# Fitting an antibody Fv to the helical face of a Sinomonas HPt domain

The surface covered by the binder lay mostly on helices of an HPt domain-containing protein from Sinomonas, together with the target's N-terminal segment. It included an arginine-rich stretch and an acidic stretch of glutamates and aspartate. The target sequence may represent just one domain of the protein.

Target: MTVSEGDHKHPPPGSPLLDPRVLRELAEDVGAPAAASFAREFAGMWPRRRTALARALAHDDADGAMEAVLSMRVSSAMVGARRLEELAAQLETSLRTRGLAGAAPYVEDVEHCGEETAHVLSAQSESGHHPW

Starting Fv: VH: QITLKESGPTLVKPTQTLTLTCTFSGFSLNTPGLTVSWIRQPPGKALEWLALIYASDNKYNNPSLKSRLTVTKDTSKNQVVLTMTNMDPVDTATYYCARFVLFTDSHYWGQGTLVTVSS VL: DIQMTQSPSSLSTSVGDRVTITCRASQGIDDVLAWYQQKPGKAPKLLIYEASKLRSGVASRFSGSGSGTDFTFTISSLQPEDVATYFCQQILLYPYTFGQGTKLEIK

A model of the two together, with the target as the first chain:
């Protein structure tokens, strides 16, 4: 059987990049400065989350890859990064069912989505316009 | 055998646009997670990372230069192209393209091409 | 941007001596750091990745250590062919920045 494009792709994410309600509710609970700090912390940690996944894949470390993906999904949920959360959930399932080969269709999309998310959250948390 | 080679003009005038081509063999830029990067080195100075491009056309430019840099690829020709606008004498440097697989020892550099920016 | 500061900027020593070069990052980069050797007119060659992992085919006299902000590169017994400029690079955060280099010479 020849490998087709469909075997190496995943469904496009349908979620918005960010759900501003998540950080808005946090700001209502703990104050806008603390919520902004939380968003900034997510953005600051993204390079480490990206590299944890990349390193695990380069080292054929299936457990490390799963741990990195779970960390991405959980942290994305906490800041309302819905698209990254959705991609991470899909990748988690693919790793569970296909092992390390399941990561290949997701790597670039997860990295791109994470970079975009971190950039937006970093810019919003400084003193600019918030959608929350 | 993996090789990369930079080609393009060796002399440009201030304000002109520089276009450099990286032609590579021994790998395909269709491998997920693999990047081709552009890096420069002014004579006697530190290396400076300029940009990279992925198989998916995702790109990251050095923020200090991002409005001046464009990176594109032609997978059918095994080429990556750097375009840099509004050249200035301070941009005189050896320009390298390189292929990296992060967190491995799989790093390959082109030989570099010296670009002089002078009136 | 993460600034990478190398020390010393140049070093002159004898064949057989132990060489130590340091690299300091302006903020924590874990172990996401590489060391390169560059000879005049040539592209850099990777020696060490992930702060301490030796590239396949690189001589065992080369080593690296450190994490966080402070990193050390060592040549245990300097050989004549080791005359070069050495650079560190952080690969945690775009833009991937390099140290300014350490020029190594033999007396």
């Amino acid at each position: 059987m020849t490998v087709s494009e469909g075997d190496h792709k995943h469904p496009p994410p349908g979620s918005p990049l960010l759900d501003p309600r998540v950080l808005r509710e946090l700001a209502e609970d703990v104050g806008a400065p603390a919520a902004a700090s939380f968003a900034r912390e997510f953005a600051g940690m993204w390079p480490r989350r990206r590299t944890a996944l990349a390193r695990a894949l380069a080292h054929d470390d299936a457990d490390g890859a799963m741990e990195a993906v779970l960390s991405m999904r959980v942290s994305s949920a906490m800041v309302g990064a819905r698209r990254l959360e959705e991609l991470a959930a899909q990748l988690e399932t693919s790793l569970r069912t296909r092992g390390l080969a399941g990561a290949a269709p997701y790597v670039e999309d997860v990295e791109h989505c994470g970079e975009e998310t971190a950039h937006v959250l970093s810019a919003q948390s400084e003193s600019g316009h918030h959608p929350w | 055998q993996i090789t990369l080679k930079e080609s393009g003009p060796t002399l440009v005038k201030p304000t002109q646009t520089l276009t450099l081509t990286c032609t590579f063999s021994g790998f395909s830029l269709n491998t997920p997670g693999l990047t081709v990067s552009w890096i420069r080195q002014p004579p006697g100075k530190a290396l400076e990372w300029l940009a990279l491009i992925y198989a998916s056309d995702n790109k990251y430019n050095n923020p200090s230069l991002k409005s001046r840099l464009t990176v594109t690829k032609d997978t059918s020709k095994n080429q990556v192209v750097l375009t840099m606008t509004n050249m200035d004498p301070v941009d005189t440097a050896t320009y390298y393209c390189a292929r990296f697989v992060l967190f491995t020892d799989s790093h390959y550099w082109g030989q570099g091409t010296l670009v002089t920016v002078s009136s | 941007d993460i600034q990478m500061t190398q020390s010393p900027s140049s070093l002159s020593t004898s064949v057989g001596d132990r060489v130590t070069i340091t690299c300091r990052a302006s903020q924590g980069i874990d172990d996401v750091l590489a060391w390169y050797q560059q000879k005049p007119g040539k592209a850099p060659k990777l020696l060490i990745y992930e702060a301490s992992k030796l590239r396949s085919g690189v001589a065992s006299r080369f080593s690296g250590s450190g994490s966080g902000t402070d990193f050390t590169f060592t040549i245990s017994s300097l050989q004549p062919e080791d005359v070069a400029t050495y650079f560190c690079q952080q690969i945690l955060l775009y833009p991937y920045t390099f140290g300014q280099g350490t020029k190594l010479e033999i007396k």

Binder residues are labelled HC for the heavy chain or LC for the light chain, and residues without either label belong to the target. Numbering is sequential along each chain and follows no antibody scheme. All structures and binding effects here, however plausible, were computed and not measured. Each step was made on the best design so far, called the template, and compared with it. The first template was the starting Fv, which could not be placed reliably on the target.

## Loops of both chains

Step 1 put proline in place of LC Asp31 in CDR-L1 and phenylalanine in place of LC Tyr96 in CDR-L3. The predicted outcome, relative to the template, was a loss. The edits removed a charge and a hydroxyl, but neither design had a dependable pose, so no contact could explain the result.

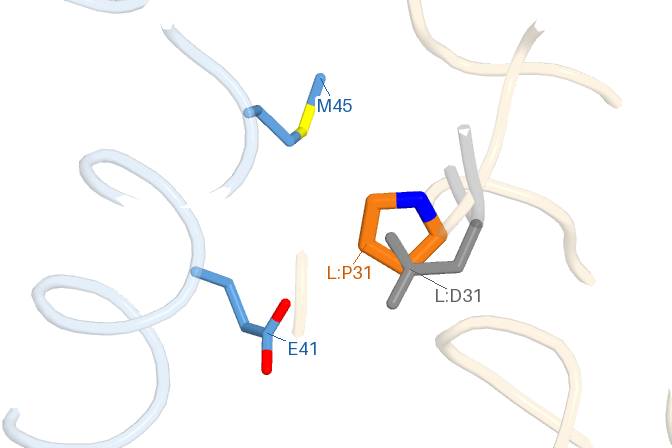
Proline in place of LC Asp31 near target Glu41 and Met45, with the old binder laid onto the new pose, the old side chain gray, the new one orange and target residues blue. Each close-up shows one of several predicted models, with close polar atoms joined by dashes; the description keeps to bonds found in a majority of the models.

Step 2 combined arginine in place of HC Gly33 in CDR-H1, leucine in place of HC Phe103 in CDR-H3 and glutamate in place of LC Leu92 in CDR-L3. With these, the binder was expected to hold the target less avidly. Its placement remained uncertain, and the effects of the new charges could not be separated from that of losing an aromatic ring.

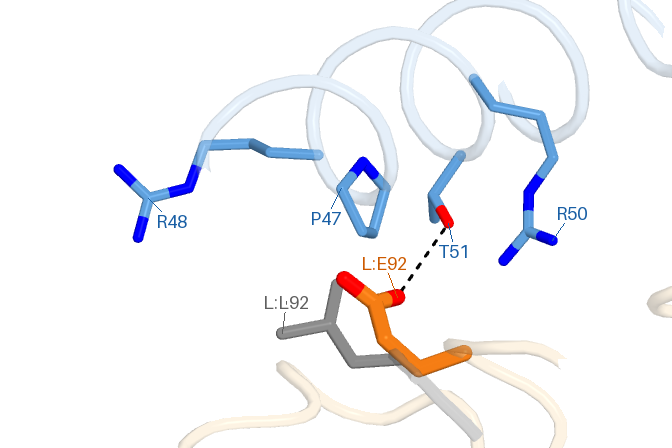
Glutamate in place of LC Leu92, with target Pro47, Arg48, Arg50 and Thr51.

When step 3 introduced asparagine in place of HC Tyr54 and tyrosine in place of HC Ser56, modelled binding was weakened. The pair effectively moved an aromatic ring along CDR-H2. No trustworthy interface emerged to show why this was unfavorable.

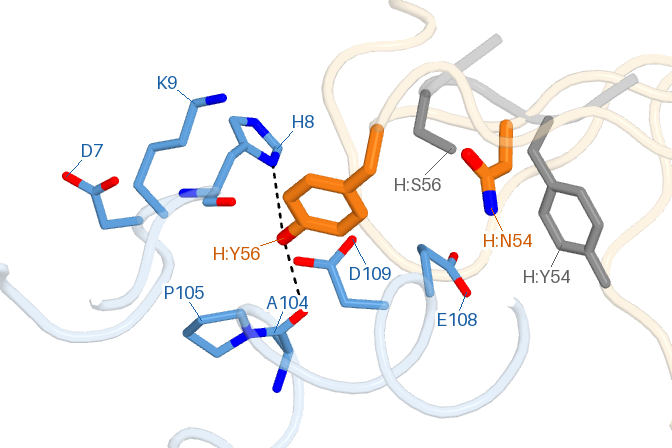
Asparagine in place of HC Tyr54 and tyrosine in place of HC Ser56, with target residues including Pro105, Glu108 and Asp109.

Step 4 brought tyrosine in place of HC Asn58, glutamine in place of LC Asp31 and glutamate in place of LC Tyr94, and the computed affinity fell. CDR-H2 gained a ring, CDR-L1 lost a charge, and CDR-L3 traded a ring for a charge. Without a settled pose, none could be singled out as the cause.

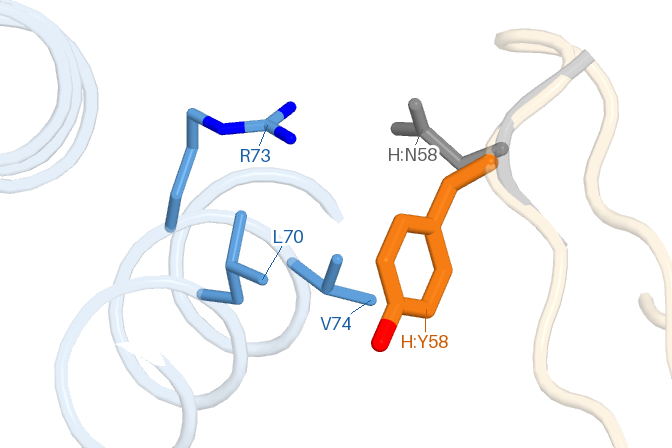
Tyrosine in place of HC Asn58 near target Leu70, Arg73 and Val74, with the old binder laid onto the new pose.

For step 5, threonine in place of HC Asn58, the predicted outcome was a loss. One small polar side chain replaced another in CDR-H2, and the complex stayed too uncertain to interpret.

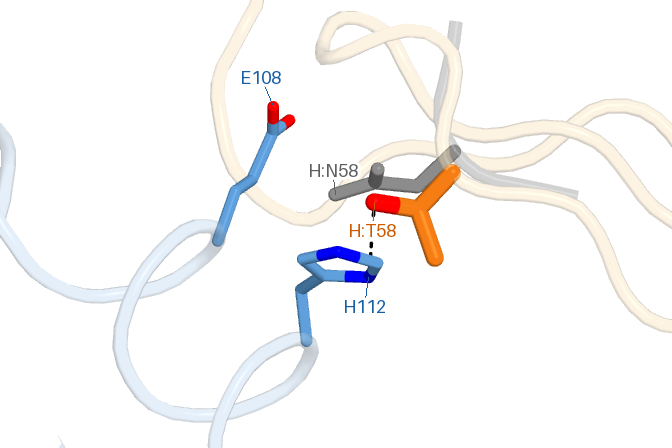
Threonine in place of HC Asn58, with target Glu108 and His112.

With tryptophan in place of HC Ala55 and lysine in place of LC Leu92, the step 6 binder was predicted to bind less avidly. The edits added bulk to CDR-H2 and positive charge to CDR-L3, but there were no reliable contacts by which to judge either.

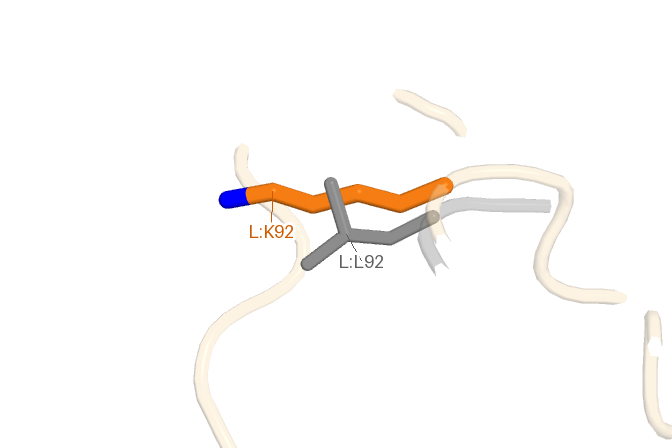
Lysine in place of LC Leu92, with the old binder laid onto the new pose and no target residue near enough to draw.

When step 7 put isoleucine in place of HC Pro32, computed binding was weakened. Removing proline may have loosened CDR-H1, although no firm pose supported that inference. The starting Fv remained the template.

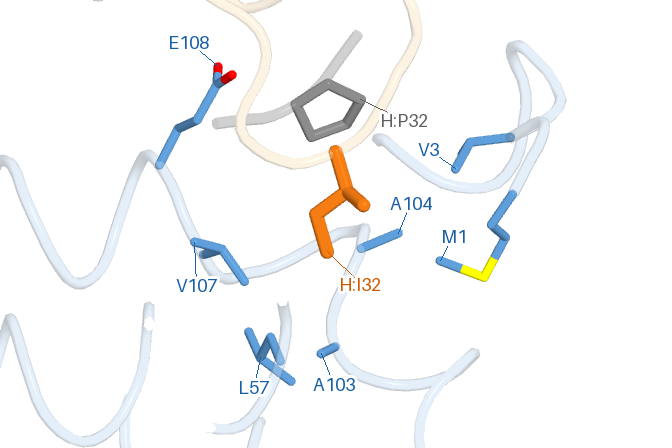
Isoleucine in place of HC Pro32, with target residues including Leu57, Ala104, Val107 and Glu108.

## CDR-H2 and the acidic stretch

With tyrosine in place of HC Asn58 as the sole edit of step 8, predicted affinity rose sharply. The previously unplaced Fv now took a well-defined position, with HC Tyr58 lying against target Glu108, Asp109 and His112 and hydrogen bonding to Asp109. A broad ring with a polar tip plausibly suited this surface better than the smaller asparagine or threonine. The same edit had been part of step 4, which suggested that one or both LC edits there had cancelled its benefit. This design became the template.

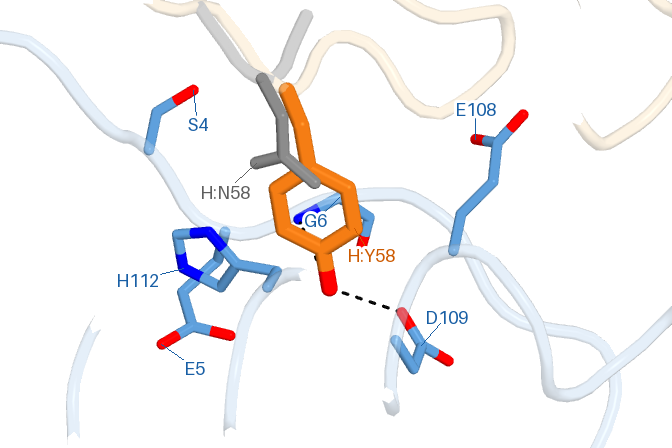
Tyrosine in place of HC Asn58, with target residues including Glu108, Asp109 and His112.

Step 9 put lysine in place of HC Ser56, methionine in place of HC Phe103 and glutamate in place of HC Asp105. The modelled outcome was a large loss. In the template, HC Ser56 had hydrogen bonded to target Glu108 through both side chain and backbone. In CDR-H3, HC Phe103 had rested on target Thr51, Ala54 and Arg55, while HC Asp105 had made no lasting contact. The variant could no longer be placed with confidence, leaving the responsible edit unclear, and it was set aside.

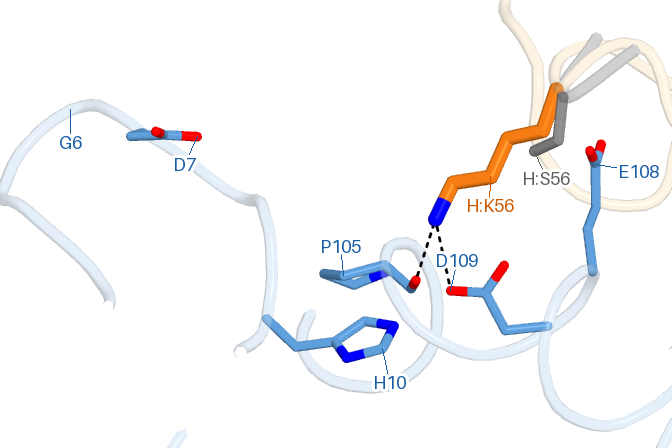
Lysine in place of HC Ser56, with target residues including His10, Pro105, Glu108 and Asp109.

## CDR-L3 and the arginine-rich stretch

With phenylalanine in place of LC Leu92, the step 10 binder was expected to bind far less avidly. Leucine had nestled against target Pro47, Arg48 and Thr51, its backbone hydrogen bonding to Arg50. Phenylalanine kept all of these except the Thr51 contact, and the backbone hydrogen bond from LC Gly28 to target Arg48 also disappeared. The larger, flat ring probably fitted poorly and disturbed neighboring CDR-L1. The template kept leucine.

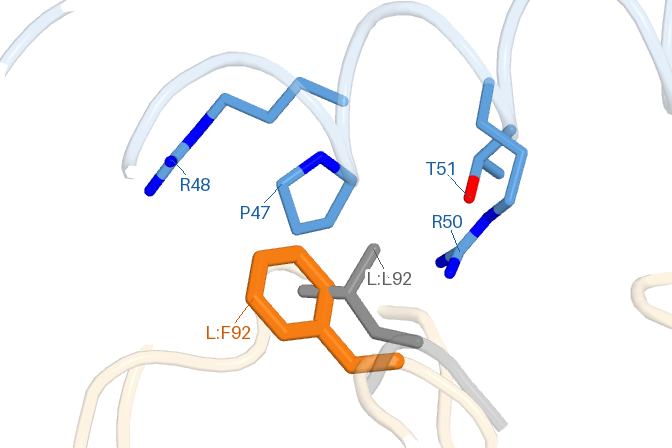
Phenylalanine in place of LC Leu92, with target Pro47, Arg48, Arg50 and Thr51.

## CDR-H2 and its neighbors

When step 11 introduced asparagine in place of HC Tyr60, predicted binding was essentially unchanged. Tyrosine had hydrogen bonded to target His112 and leaned on Glu115, whereas asparagine found no stable partner. The pose shifted, HC Tyr58 lost its contacts with target Glu108 and Asp109, and LC Tyr96 gained a hydrogen bond to target Arg50. That bond may have offered some compensation, but the contacts did not fully explain the even result. The edit was not carried forward.

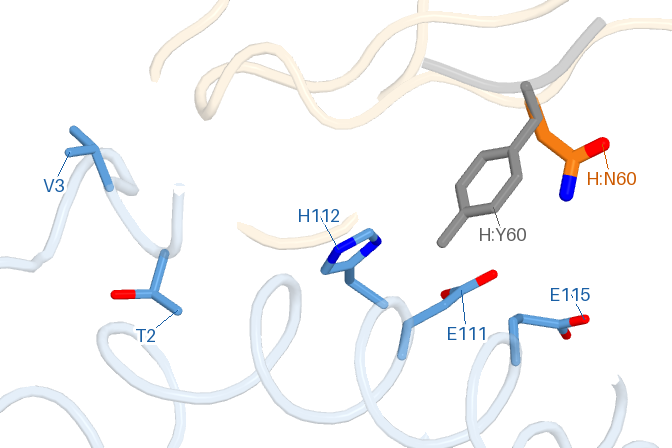
Asparagine in place of HC Tyr60, with target Thr2, Val3, Glu111, His112 and Glu115.

With glycine in place of HC Tyr58 in step 12, computed affinity fell steeply. The side chain that had covered target Glu108, Asp109 and His112 was gone, and so was any dependable pose. Since step 11 had tolerated losing the hydrogen bond to Asp109, the bulk of the ring may have mattered more than that particular bond. Tyrosine stayed.

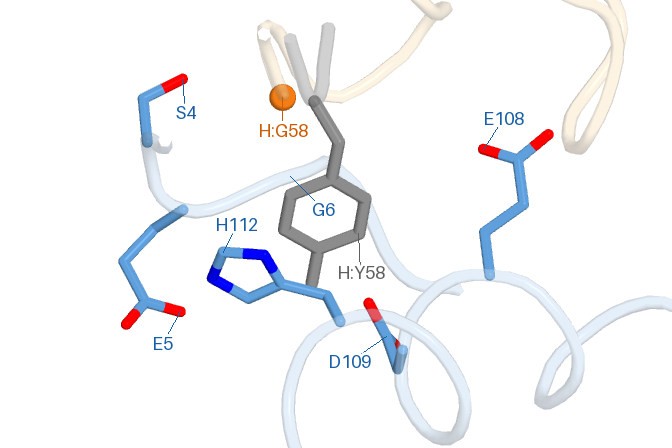
Glycine in place of HC Tyr58, laid onto the earlier design's pose, with target residues including Glu108, Asp109 and His112.

For step 13, lysine in place of HC Ala55 and tyrosine in place of HC Asp57, the predicted outcome was a large loss. Alanine had only grazed target Glu108, and aspartate had had no consistent contact. The variant had no reliable placement. Larger side chains may have crowded or reshaped this turn of CDR-H2, though neither edit was tested alone. Both were dropped.

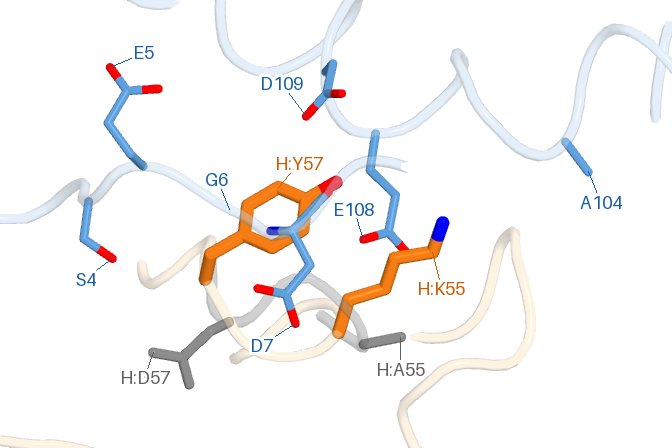
Lysine in place of HC Ala55 and tyrosine in place of HC Asp57, laid onto the earlier design's pose, with target residues including Glu5, Gly6, Ala104 and Glu108.

Step 14 put serine in place of HC Thr35, arginine in place of HC Tyr54 and lysine in place of HC Ser56. With these, the binder was predicted to bind far more avidly. HC Arg54 still lay against target Glu108, and formed a salt bridge with Glu111 where tyrosine had made a hydrogen bond. HC Lys56 gave up serine's side-chain hydrogen bond to target Glu108 but kept the packing and the backbone bond. It also reached the backbone of target Pro105 and lay along Asp109 in a salt bridge. HC position 35, in CDR-H1, had no regular contact before or after.

The pose shifted at some cost. HC Pro32 left target Ala104, HC Gly33 lost its backbone bond to target Glu108, and LC Glu50 stopped packing against target Arg55. Positive charges facing the acidic stretch probably outweighed these losses, although no edit was isolated. HC Lys56 had also appeared in step 9, so its partners evidently mattered. All three edits entered the template.

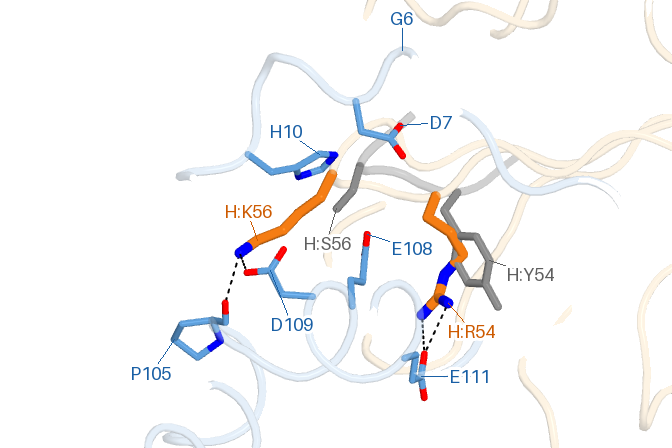
Arginine in place of HC Tyr54 and lysine in place of HC Ser56, with target residues including Pro105, Glu108, Asp109 and Glu111.

When step 15 introduced glycine in place of HC Asp57 and serine in place of LC Leu93, modelled binding was improved. The aspartate had had no steady partner, and glycine just brushed target Glu5, Gly6 and Glu108. In CDR-L3, serine touched target Pro47 as leucine had. Elsewhere, HC Arg54 gained a salt bridge to target Glu108, HC Tyr58 reached Glu5, and HC Tyr60 reached Met1. HC Lys56 lost its packing against target Asp109, and HC Tyr60 its hydrogen bond to His112. Removing a negative charge beside an acidic surface, or making the turn more flexible, could explain the gain, but the LC edit may have contributed. Both were carried forward.

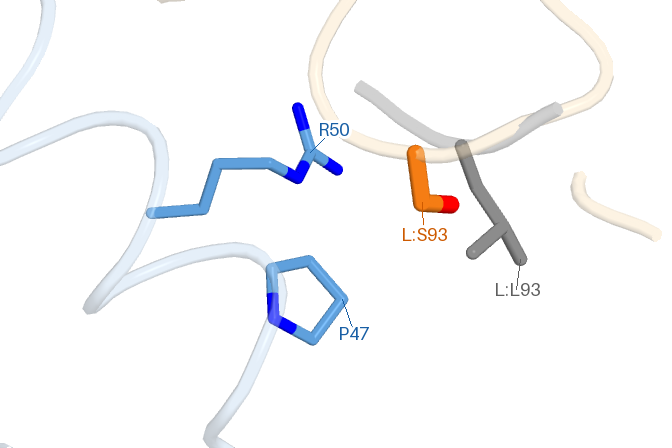
Serine in place of LC Leu93, with target Pro47 and Arg50.

## CDR-H1 and CDR-H3

Step 16 put leucine in place of HC Gly33, valine in place of HC Leu34 and methionine in place of HC Phe103, and predicted affinity held steady. HC Leu33 reached target Leu57, where glycine had made no lasting contact, and HC position 34 remained unengaged. Methionine kept phenylalanine's packing against target Thr51, Ala54 and Arg55 but lost the backbone hydrogen bond to His59. Contacts from HC Tyr58, HC Tyr60 and HC Asn61 to the target's N-terminal segment were lost too. The changes seemed to balance, and the template stood.

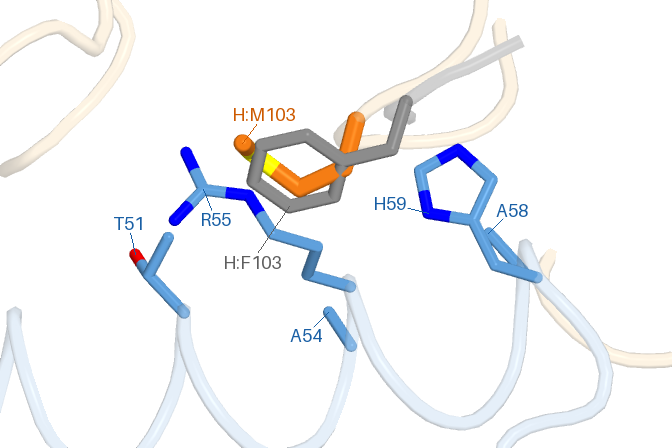
Methionine in place of HC Phe103, with target Thr51, Ala54, Arg55, Ala58 and His59.

For step 17, leucine in place of HC Gly33 and methionine in place of HC Phe103, the computed outcome was a wash. Unlike glycine, HC Leu33 lay across target Ala54, Leu57 and Ala58, while methionine again kept the old packing without the His59 bond. HC Lys56 regained its packing against target Asp109 and HC Tyr60 its bond to His112. However, HC Arg54 lost its salt bridge to target Glu108, and HC Tyr60 left Met1 and Val3. The added nonpolar contact apparently brought no net benefit, and neither edit was kept.

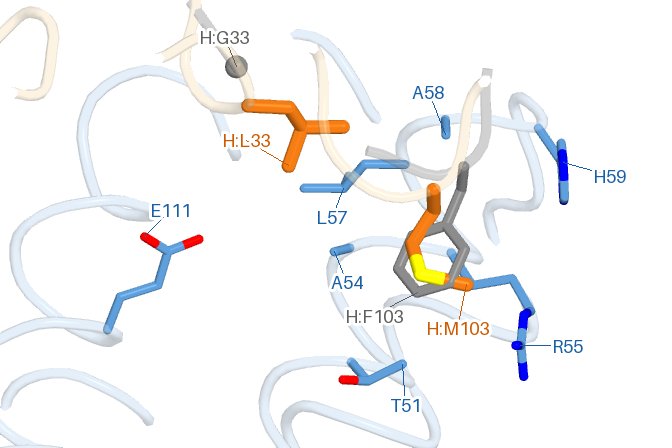
Leucine in place of HC Gly33 and methionine in place of HC Phe103, with target residues including Thr51, Ala54, Arg55, Leu57 and Ala58.

## The whole interface

The best design overall came from step 15, with a confidently modelled interface and far better predicted binding than the start. It carried HC Ser35, HC Arg54, HC Lys56, HC Gly57, HC Tyr58 and LC Ser93.

Final Fv: VH: QITLKESGPTLVKPTQTLTLTCTFSGFSLNTPGLSVSWIRQPPGKALEWLALIRAKGYKYNNPSLKSRLTVTKDTSKNQVVLTMTNMDPVDTATYYCARFVLFTDSHYWGQGTLVTVSS VL: DIQMTQSPSSLSTSVGDRVTITCRASQGIDDVLAWYQQKPGKAPKLLIYEASKLRSGVASRFSGSGSGTDFTFTISSLQPEDVATYFCQQILSYPYTFGQGTKLEIK

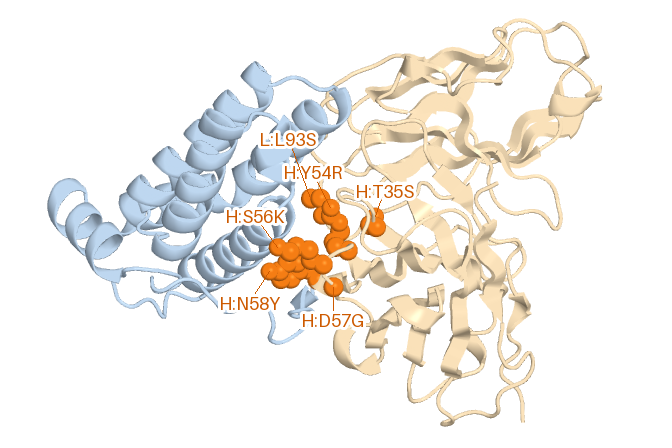
The whole final complex, with the target pale blue, the binder pale orange and side chains that differ from the start as orange spheres.

The predictions favored a CDR-H2 that met the acidic stretch with a ring and positive charge. The clearest preference was for tyrosine at HC position 58, against target Glu108, Asp109 and His112. HC Arg54 and HC Lys56 paired with the nearby carboxylates, and glycine suited HC position 57, though these were supported only as parts of combined edits. HC Tyr60, HC Asn61 and HC Pro63 met the target's N-terminus, where the tyrosine appeared replaceable.

On the arginine-rich stretch, the favored design used acidic side chains and closely fitting nonpolar ones. LC Asp30 paired with target Arg48, and LC Asp31 and LC Glu50 with Arg55. LC Leu92 lay on target Pro47, Arg48 and Thr51, and HC Phe103 on Thr51, Ala54 and Arg55, where methionine was tolerated alongside HC Leu33. The predictions argued against small residues at HC position 58, phenylalanine at LC position 92, and bulky residues at HC positions 55 and 57 together. They also gave no reason to replace LC Asp31, since both combinations that removed it fared worse.